# Side-chain swaps in a minibinder against histidinol-phosphatase

Target, histidinol-phosphatase (possibly one domain of it): MPVTVQFMRRIAEAAAAETLPRFRQQGAVSNKLSGGFDPVTEADREAERAIRALINAEFPDHGILGEEHGIENASSSHVWVIDPIDGTRAYISGLPVWGTLVGLTVDGDSVAGLMSQPFTGELYYANASGSHYEGPGGSRKLSTRKTTSLADATLFTTTPALFKGEKRKLYDRLESQVRLARYGTDCYAFAMVASGNADIVADPGLQPYDIVALIPIIEKAGGVVTTFSGGPAEKGGDILASATPELHAAAMEILNG

Starting 63-residue minibinder: MATVEELRELAKTNPDEFEKAYQDAVYSLVFGGKSDDDFKDEADRQEQIKYANEYYKEKLAAQ

Folding the sequences together gives this model.
Amino acid sequence: MPVTVQFMRRIAEAAAAETLPRFRQQGAVSNKLSGGFDPVTEADREAERAIRALINAEFPDHGILGEEHGIENASSSHVWVIDPIDGTRAYISGLPVWGTLVGLTVDGDSVAGLMSQPFTGELYYANASGSHYEGPGGSRKLSTRKTTSLADATLFTTTPALFKGEKRKLYDRLESQVRLARYGTDCYAFAMVASGNADIVADPGLQPYDIVALIPIIEKAGGVVTTFSGGPAEKGGDILASATPELHAAAMEILNG
Amino acid sequence: MATVEELRELAKTNPDEFEKAYQDAVYSLVFGGKSDDDFKDEADRQEQIKYANEYYKEKLAAQ
Repeated sequence: MPVTVQFMRRIAEAAAAETLPRFRQQGAVSNKLSGGFDPVTEADREAERAIRALINAEFPDHGILGEEHGIENASSSHVWVIDPIDGTRAYISGLPVWGTLVGLTVDGDSVAGLMSQPFTGELYYANASGSHYEGPGGSRKLSTRKTTSLADATLFTTTPALFKGEKRKLYDRLESQVRLARYGTDCYAFAMVASGNADIVADPGLQPYDIVALIPIIEKAGGVVTTFSGGPAEKGGDILASATPELHAAAMEILNG
Repeated sequence: MATVEELRELAKTNPDEFEKAYQDAVYSLVFGGKSDDDFKDEADRQEQIKYANEYYKEKLAAQ
């Protein structure tokens, strides 16, 4: 059964019903500061529950892997991978660069996915028909920018501070060779590569639910997504996403030393 | 690889290591590419995932 944009919109709307009412509320604080219950944790849990309900109703034999409620039907060939709020620091800070990520793997390969930013009204998605955007400015097919030289590239990372030891030296070397570096946009940076507004994202230590949805969005737009060593990105790790194969190869060479 | 009982005990005594063991087991099953010598067989793998997932649900409920 193909994944339709109609189903993806339903997922995005169900998640937004939980995430938007809690976004930009005075006094909201991430539970990462303590073990207490807070609006971000509630938004994450309720959004994941809502997404799971839709998936279970439409595809009862599919598996679901999510950060908040764990794994369901793990041996299924079809497993949905969910992160209701990727970029919780952006979320608690009121910055609309967080996203709802929902991806589908078939036999371990990511084949469809969405990233929704409901505050701005943006939906980035990929399925059998390709990689697409719906939102302000109207709908369009996504295509990466055709940048092939590091000297012309825009590079994103969440923060250089996440690169430790030798990895930081290699990251700093990559950053020194690009035209522009930007930080602090989490999953939104990956959508900017797919849409042709940025060229490279390098992020260490990602979980599967941080990347699985974004893989087909970027690849079907013409980009490349791998680990820093060039392997499959679905299990997470140190992830490199690039607008072109030439950029990817150049960045990988630097990141591997 | 840990038995079900070892995973249950680990969840109580070292939640961070338990979380890693849960992730390793689940990610190997869903995405492939992990060493098969971490489990005796598929039934063992499924049982360990079941207990890890139930503990994770309990951990969420206790918050």

The site combined a largely nonpolar patch (target L65, V79, V81, T105, P208 and V212) with a loop running from target E68 to S75. The binder's second helix lay across the patch and, with the third, also met the loop. All structures and binding changes here were computed by a model that evaluates predicted interfaces, and none was measured.

## Y22H and N53Q

The variant carrying Y22H and N53Q was a poorer predicted binder than the starting design. Binder Y22 and N53, on the second and third helices, had each packed against target I71 and hydrogen-bonded to its backbone. A shorter ring and a longer amide may have missed that backbone, but no reliable pose emerged to show it.

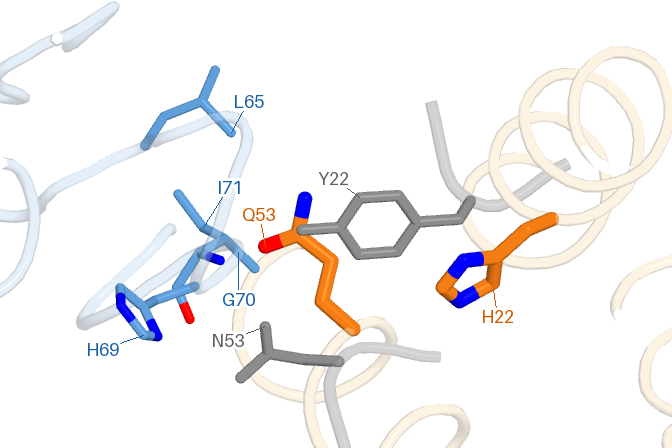
Y22H and N53Q overlaid on the earlier pose, with old side chains gray, new ones orange, and target L65, H69, G70 and I71 blue. Throughout, dashed lines are the polar contacts of just the one model drawn; the text follows the consensus of the predictions, so the two can differ.

## Q23N, N53Y, Y56I and K57I

Together, Q23N, N53Y, Y56I and K57I were expected to reduce affinity. Binder Q23, Y56 and K57 had only grazed the target, so replacing the amide that bonded to target I71 with a bulky ring was a plausible cause. The variant could not be placed with confidence.

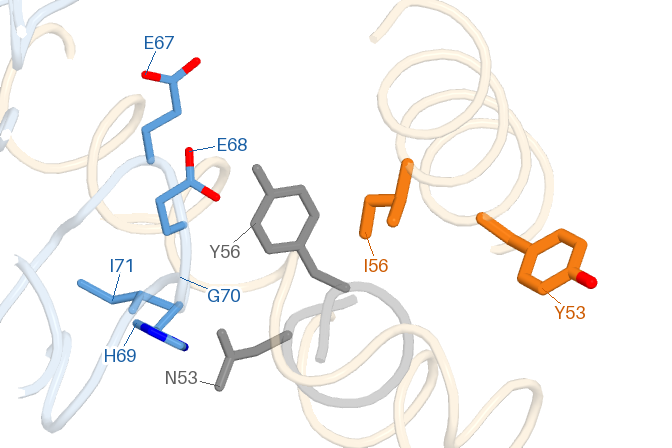
N53Y and Y56I overlaid on the earlier pose beside target E67 to I71.

## V26W, N53M, Y56N and L60K

Combining V26W, N53M, Y56N and L60K gave a poorer predicted binder. Its placement was uncertain. Tryptophan may have crowded target I71, where binder V26 had rested, and methionine could not replace the hydrogen bond of N53. Any attraction between the new lysine and target E68, which L60 had touched, apparently failed to compensate.

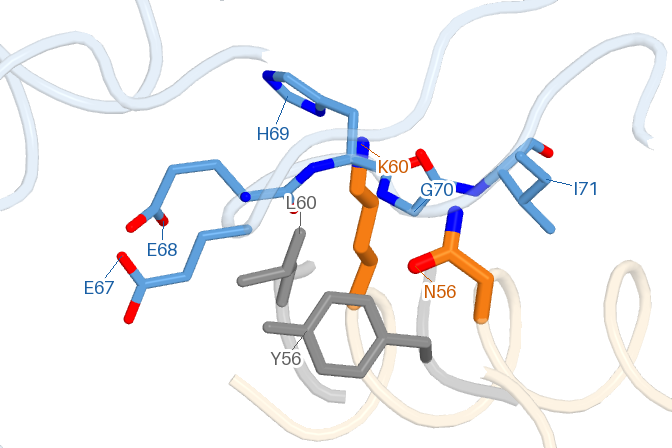
L60K and Y56N overlaid on the earlier pose near target E67, E68 and H69.

## Y22F and N53S

Y22F with N53S was expected to lower affinity. Phenylalanine lacks tyrosine's hydroxyl and serine reaches less far than asparagine, so both hydrogen bonds to the target I71 backbone were at risk. Without a dependable pose, this remained an inference.

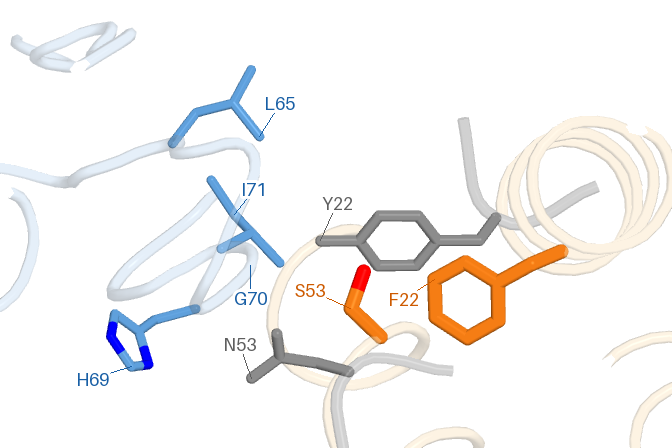
N53S and Y22F overlaid on the earlier pose near target G70 and I71.

## Q23F, L29G, F31G and L60F

Swapping in Q23F, L29G, F31G and L60F produced a poorer predicted binder, with no settled pose. On the second helix, binder L29 had covered target A74, while F31 had nestled among target L65, V81, T105, P208, V212, E234 and K235. Glycines removed both side chains and may also have loosened the helix.

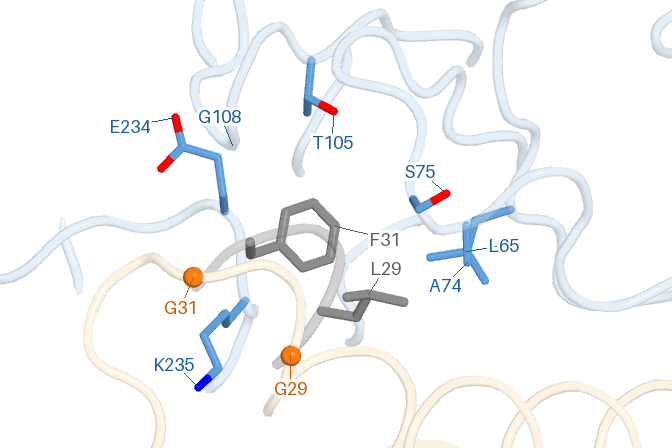
F31G and L29G overlaid on the earlier pose with target L65, A74, T105 and K235.

## F31D and K57H

The pair F31D and K57H was expected to reduce affinity, and left the binder's position unresolved. Binder K57 had merely brushed target H69. The likelier problem was aspartate in the pocket that had held F31, since shielding a charge from water among nonpolar residues is costly.

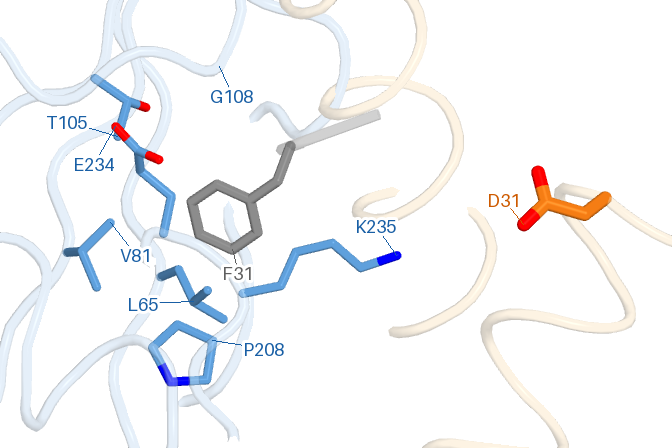
F31D overlaid on the earlier pose among target L65, V81, T105 and P208.

## Q23R and L29V

With Q23R and L29V, the design was a poorer predicted binder. Valine is shorter and less suited to helices than leucine and may have fallen short of target A74. Arginine added length and charge where binder Q23 had skimmed target Q207 and Y209. No trustworthy pose distinguished these explanations.

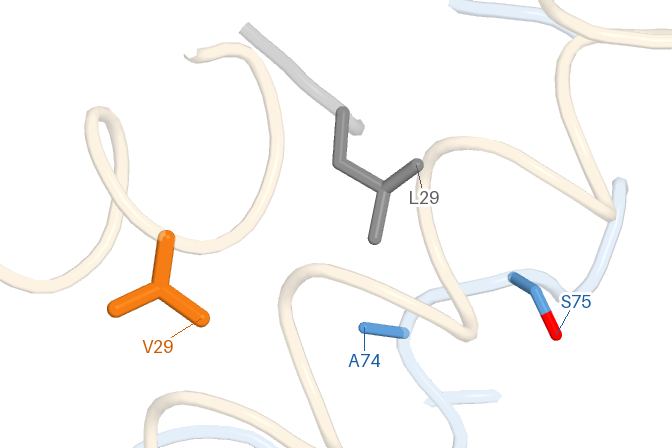
L29V overlaid on the earlier pose beside target A74 and S75.

## F31W, G32P, K34Y and Y56W

Introducing F31W, G32P, K34Y and Y56W was expected to reduce affinity, and yielded no convincing pose. Tryptophan may have overfilled the pocket around binder F31, and the adjacent proline could have distorted the helix end. Binder K34, in the following loop, and Y56 had made only marginal contact.

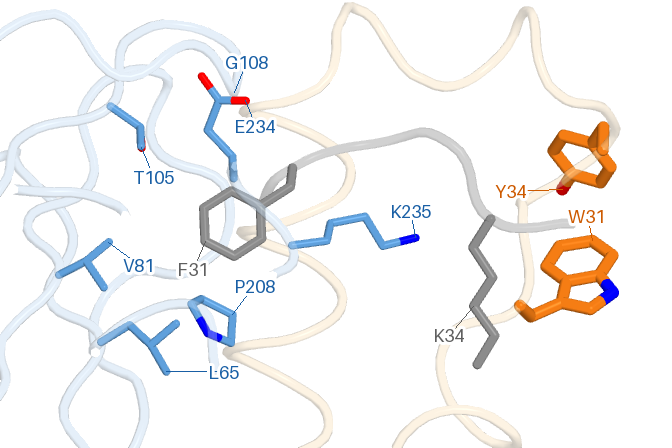
F31W and K34Y overlaid on the earlier pose near target L65, P208, E234 and K235.

## Q23R and V26L

Q23R, now paired with V26L, made a poorer predicted binder. Leucine kept the nonpolar character of binder V26 but may have fitted less well against target I71. The pose was uncertain, and the arginine could equally have been responsible.

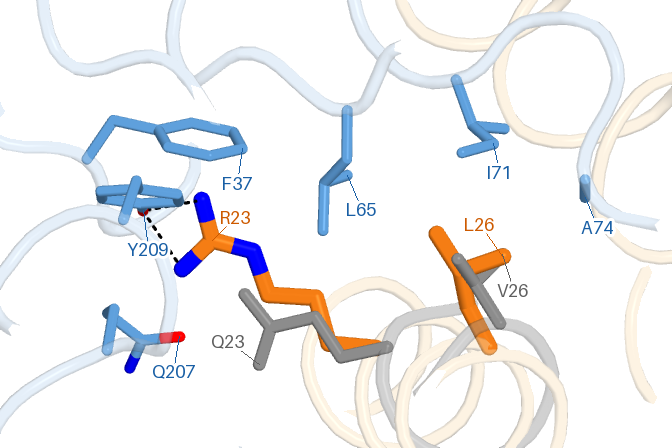
V26L and Q23R with target L65, I71, A74, Q207 and Y209.

## F31I and N53W

F31I and N53W jointly lowered the expected affinity. Branched isoleucine probably filled the target pocket differently from a flat ring, while tryptophan replaced the small amide bonded to target I71 with a far larger group. The model found no firm placement.

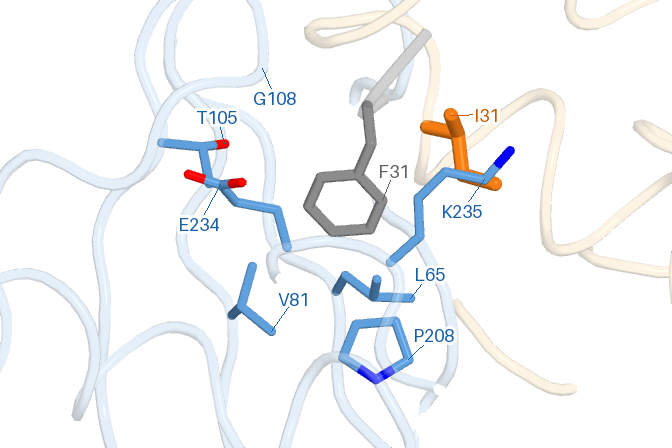
F31I overlaid on the earlier pose among target L65, V81, T105 and P208.

## Y27F and N53D

Y27F with N53D was expected to enhance affinity greatly, and the variant became the running best. On the second helix, F27 gave up the tyrosine's hydrogen bond to target Q207 but kept target L65 and P208 and added Y209, neighbors that suit a nonpolar ring. Binder D53 bonded to the backbone of target A74 instead of I71.

The whole binder shifted. Its loop residue D38 formed a salt bridge with target K235 and its I49 met target A74 and S75, while its L29 and L60 lost their packing. The gain may have reflected this new seating as much as either side chain.

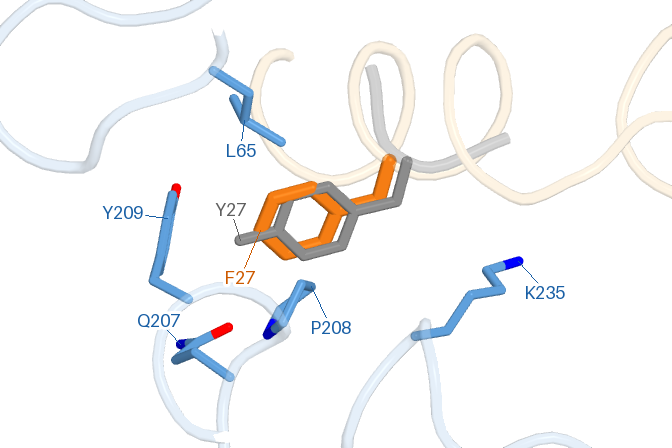
Y27F with target L65, Q207, P208 and Y209.

## F27L, F31Q, D53I and Q63D

Made on the new running best, F27L, F31Q, D53I and Q63D gave a far poorer predicted binder with no credible pose. Both phenylalanines facing the nonpolar patch were gone, and isoleucine could not hydrogen-bond to target A74. The terminal binder Q63 had scarcely reached target R49 and H69, so probably mattered less.

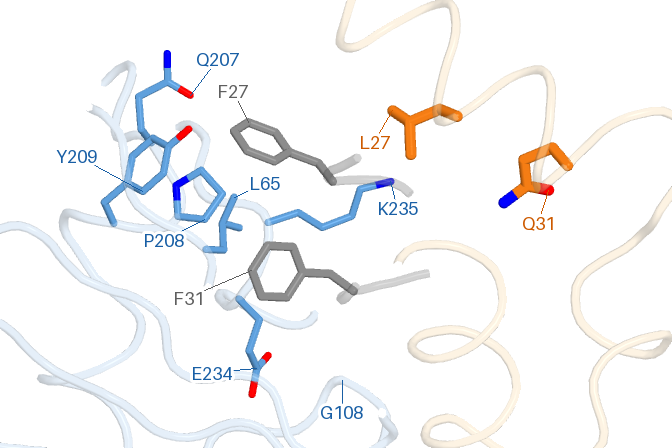
F31Q and F27L overlaid on the earlier pose near target L65, P208, Y209 and K235.

## A11K and S35N

A11K and S35N were expected to enhance affinity, and both entered the running best. Neither binder position, one on the first helix and one in a loop, touched the target steadily before or after. The contacts therefore did not explain the gain.

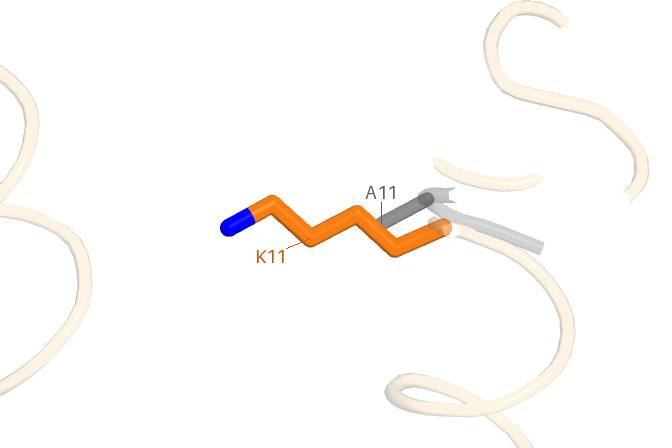
A11K, with no target residue near enough to be drawn.

## F27Y and D53N

The reversions F27Y and D53N left expected affinity about the same, and were not kept. Binder Y27 regained its bond to target Q207 and lost Y209, while N53 held the target A74 backbone as aspartate had. In this background either pair served, cautioning against crediting the earlier gain to the missing hydroxyl or added charge alone.

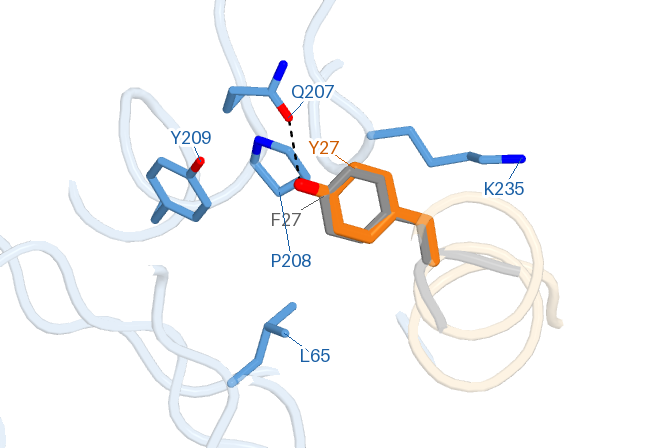
F27Y with target L65, Q207, P208 and Y209.

## D36N, Q48H, I49A and L60M

The variant with D36N, Q48H, I49A and L60M was a better predicted binder and became the running best. On the third helix, M60 reached target H69 where leucine had made no steady contact, and A49 still packed on target A74 and S75. Binder positions 36 and 48 stayed clear of the target.

Elsewhere, binder V30 gained target L65, K34 met target D107, and D53 added a bond to the target N73 backbone. The smaller alanine may have let the helix settle closer, although no swap was tested alone.

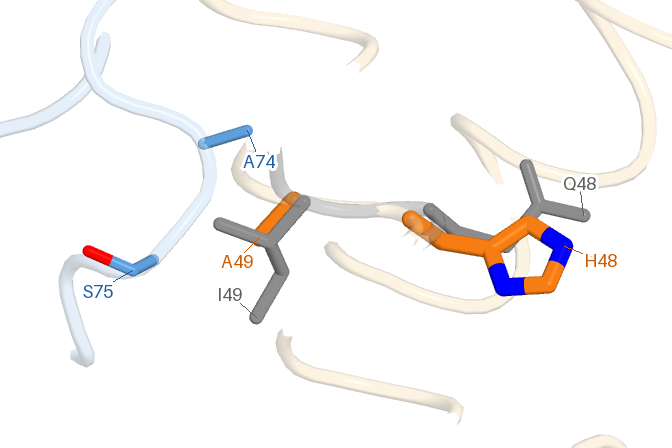
I49A and Q48H near target A74 and S75.

## Y22G, L29A, F31L and D38G

Y22G, L29A, F31L and D38G were expected to reduce affinity sharply. Binder L31 retained only target L65 and P208 from the phenylalanine's pocket, and G38 lost the salt bridge to target K235. These losses probably outweighed trimming Y22 and L29, which by then only grazed the target. Binder F27 also lost target Y209, and D53 its bond to target N73; new packing by binder V30 and Y56 did not compensate.

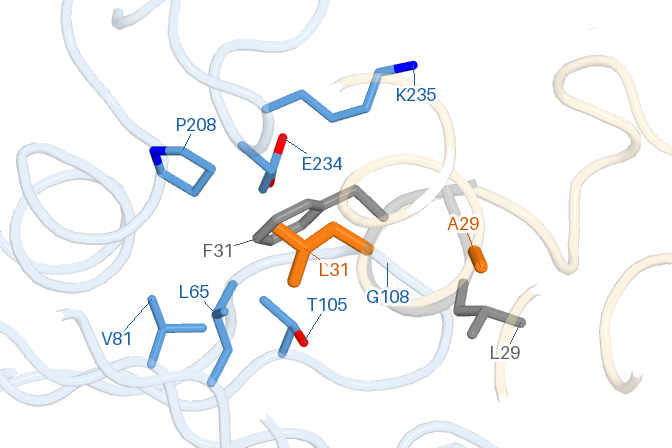
F31L and L29A with target L65, V81, T105, P208 and K235.

## The resulting design and the target's preferences

The overall best carried A11K, Y27F, S35N, D36N, Q48H, I49A, N53D and L60M. It was a far better predicted binder than the start, with a confidently modelled interface.

Its sequence: MATVEELRELKKTNPDEFEKAYQDAVFSLVFGGKNNDDFKDEADRQEHAKYADEYYKEKMAAQ

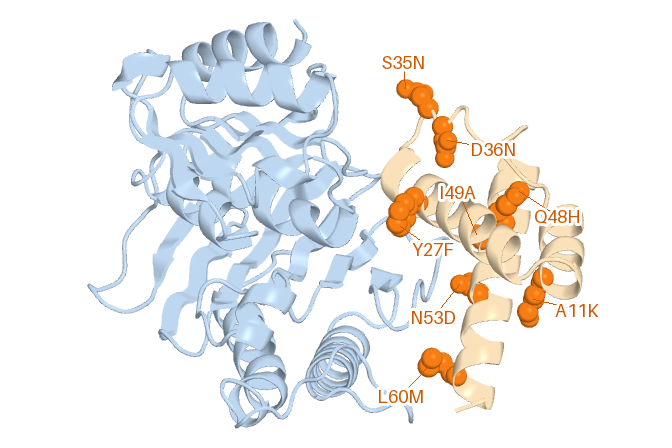
The final complex, with the target pale blue, the binder pale orange and side chains differing from the start as orange spheres.

The predictions favored a nonpolar face on the binder's second helix: F31 in the pocket lined by target L65, V81 and V212, phenylalanine or tyrosine at 27 against target P208, and valines at 26 and 30 against target I71 and V79. Beside that face, binder K34 and D38 paired with the opposite charges of target D107 and K235.

Along the target loop, the predictions favored aspartate or asparagine at binder position 53 for backbone hydrogen bonding. Alanine sufficed at 49, binder M60 covered target H69, and binder Y56 packed on target H69, I71 and E72 while hydrogen-bonding to E72.

The predictions disfavored every variant that replaced F31 or put anything but aspartate or asparagine at 53, as well as those enlarging V26 or shortening L29. Because swaps always came in groups, these cautions rested on recurring patterns and not on isolated effects.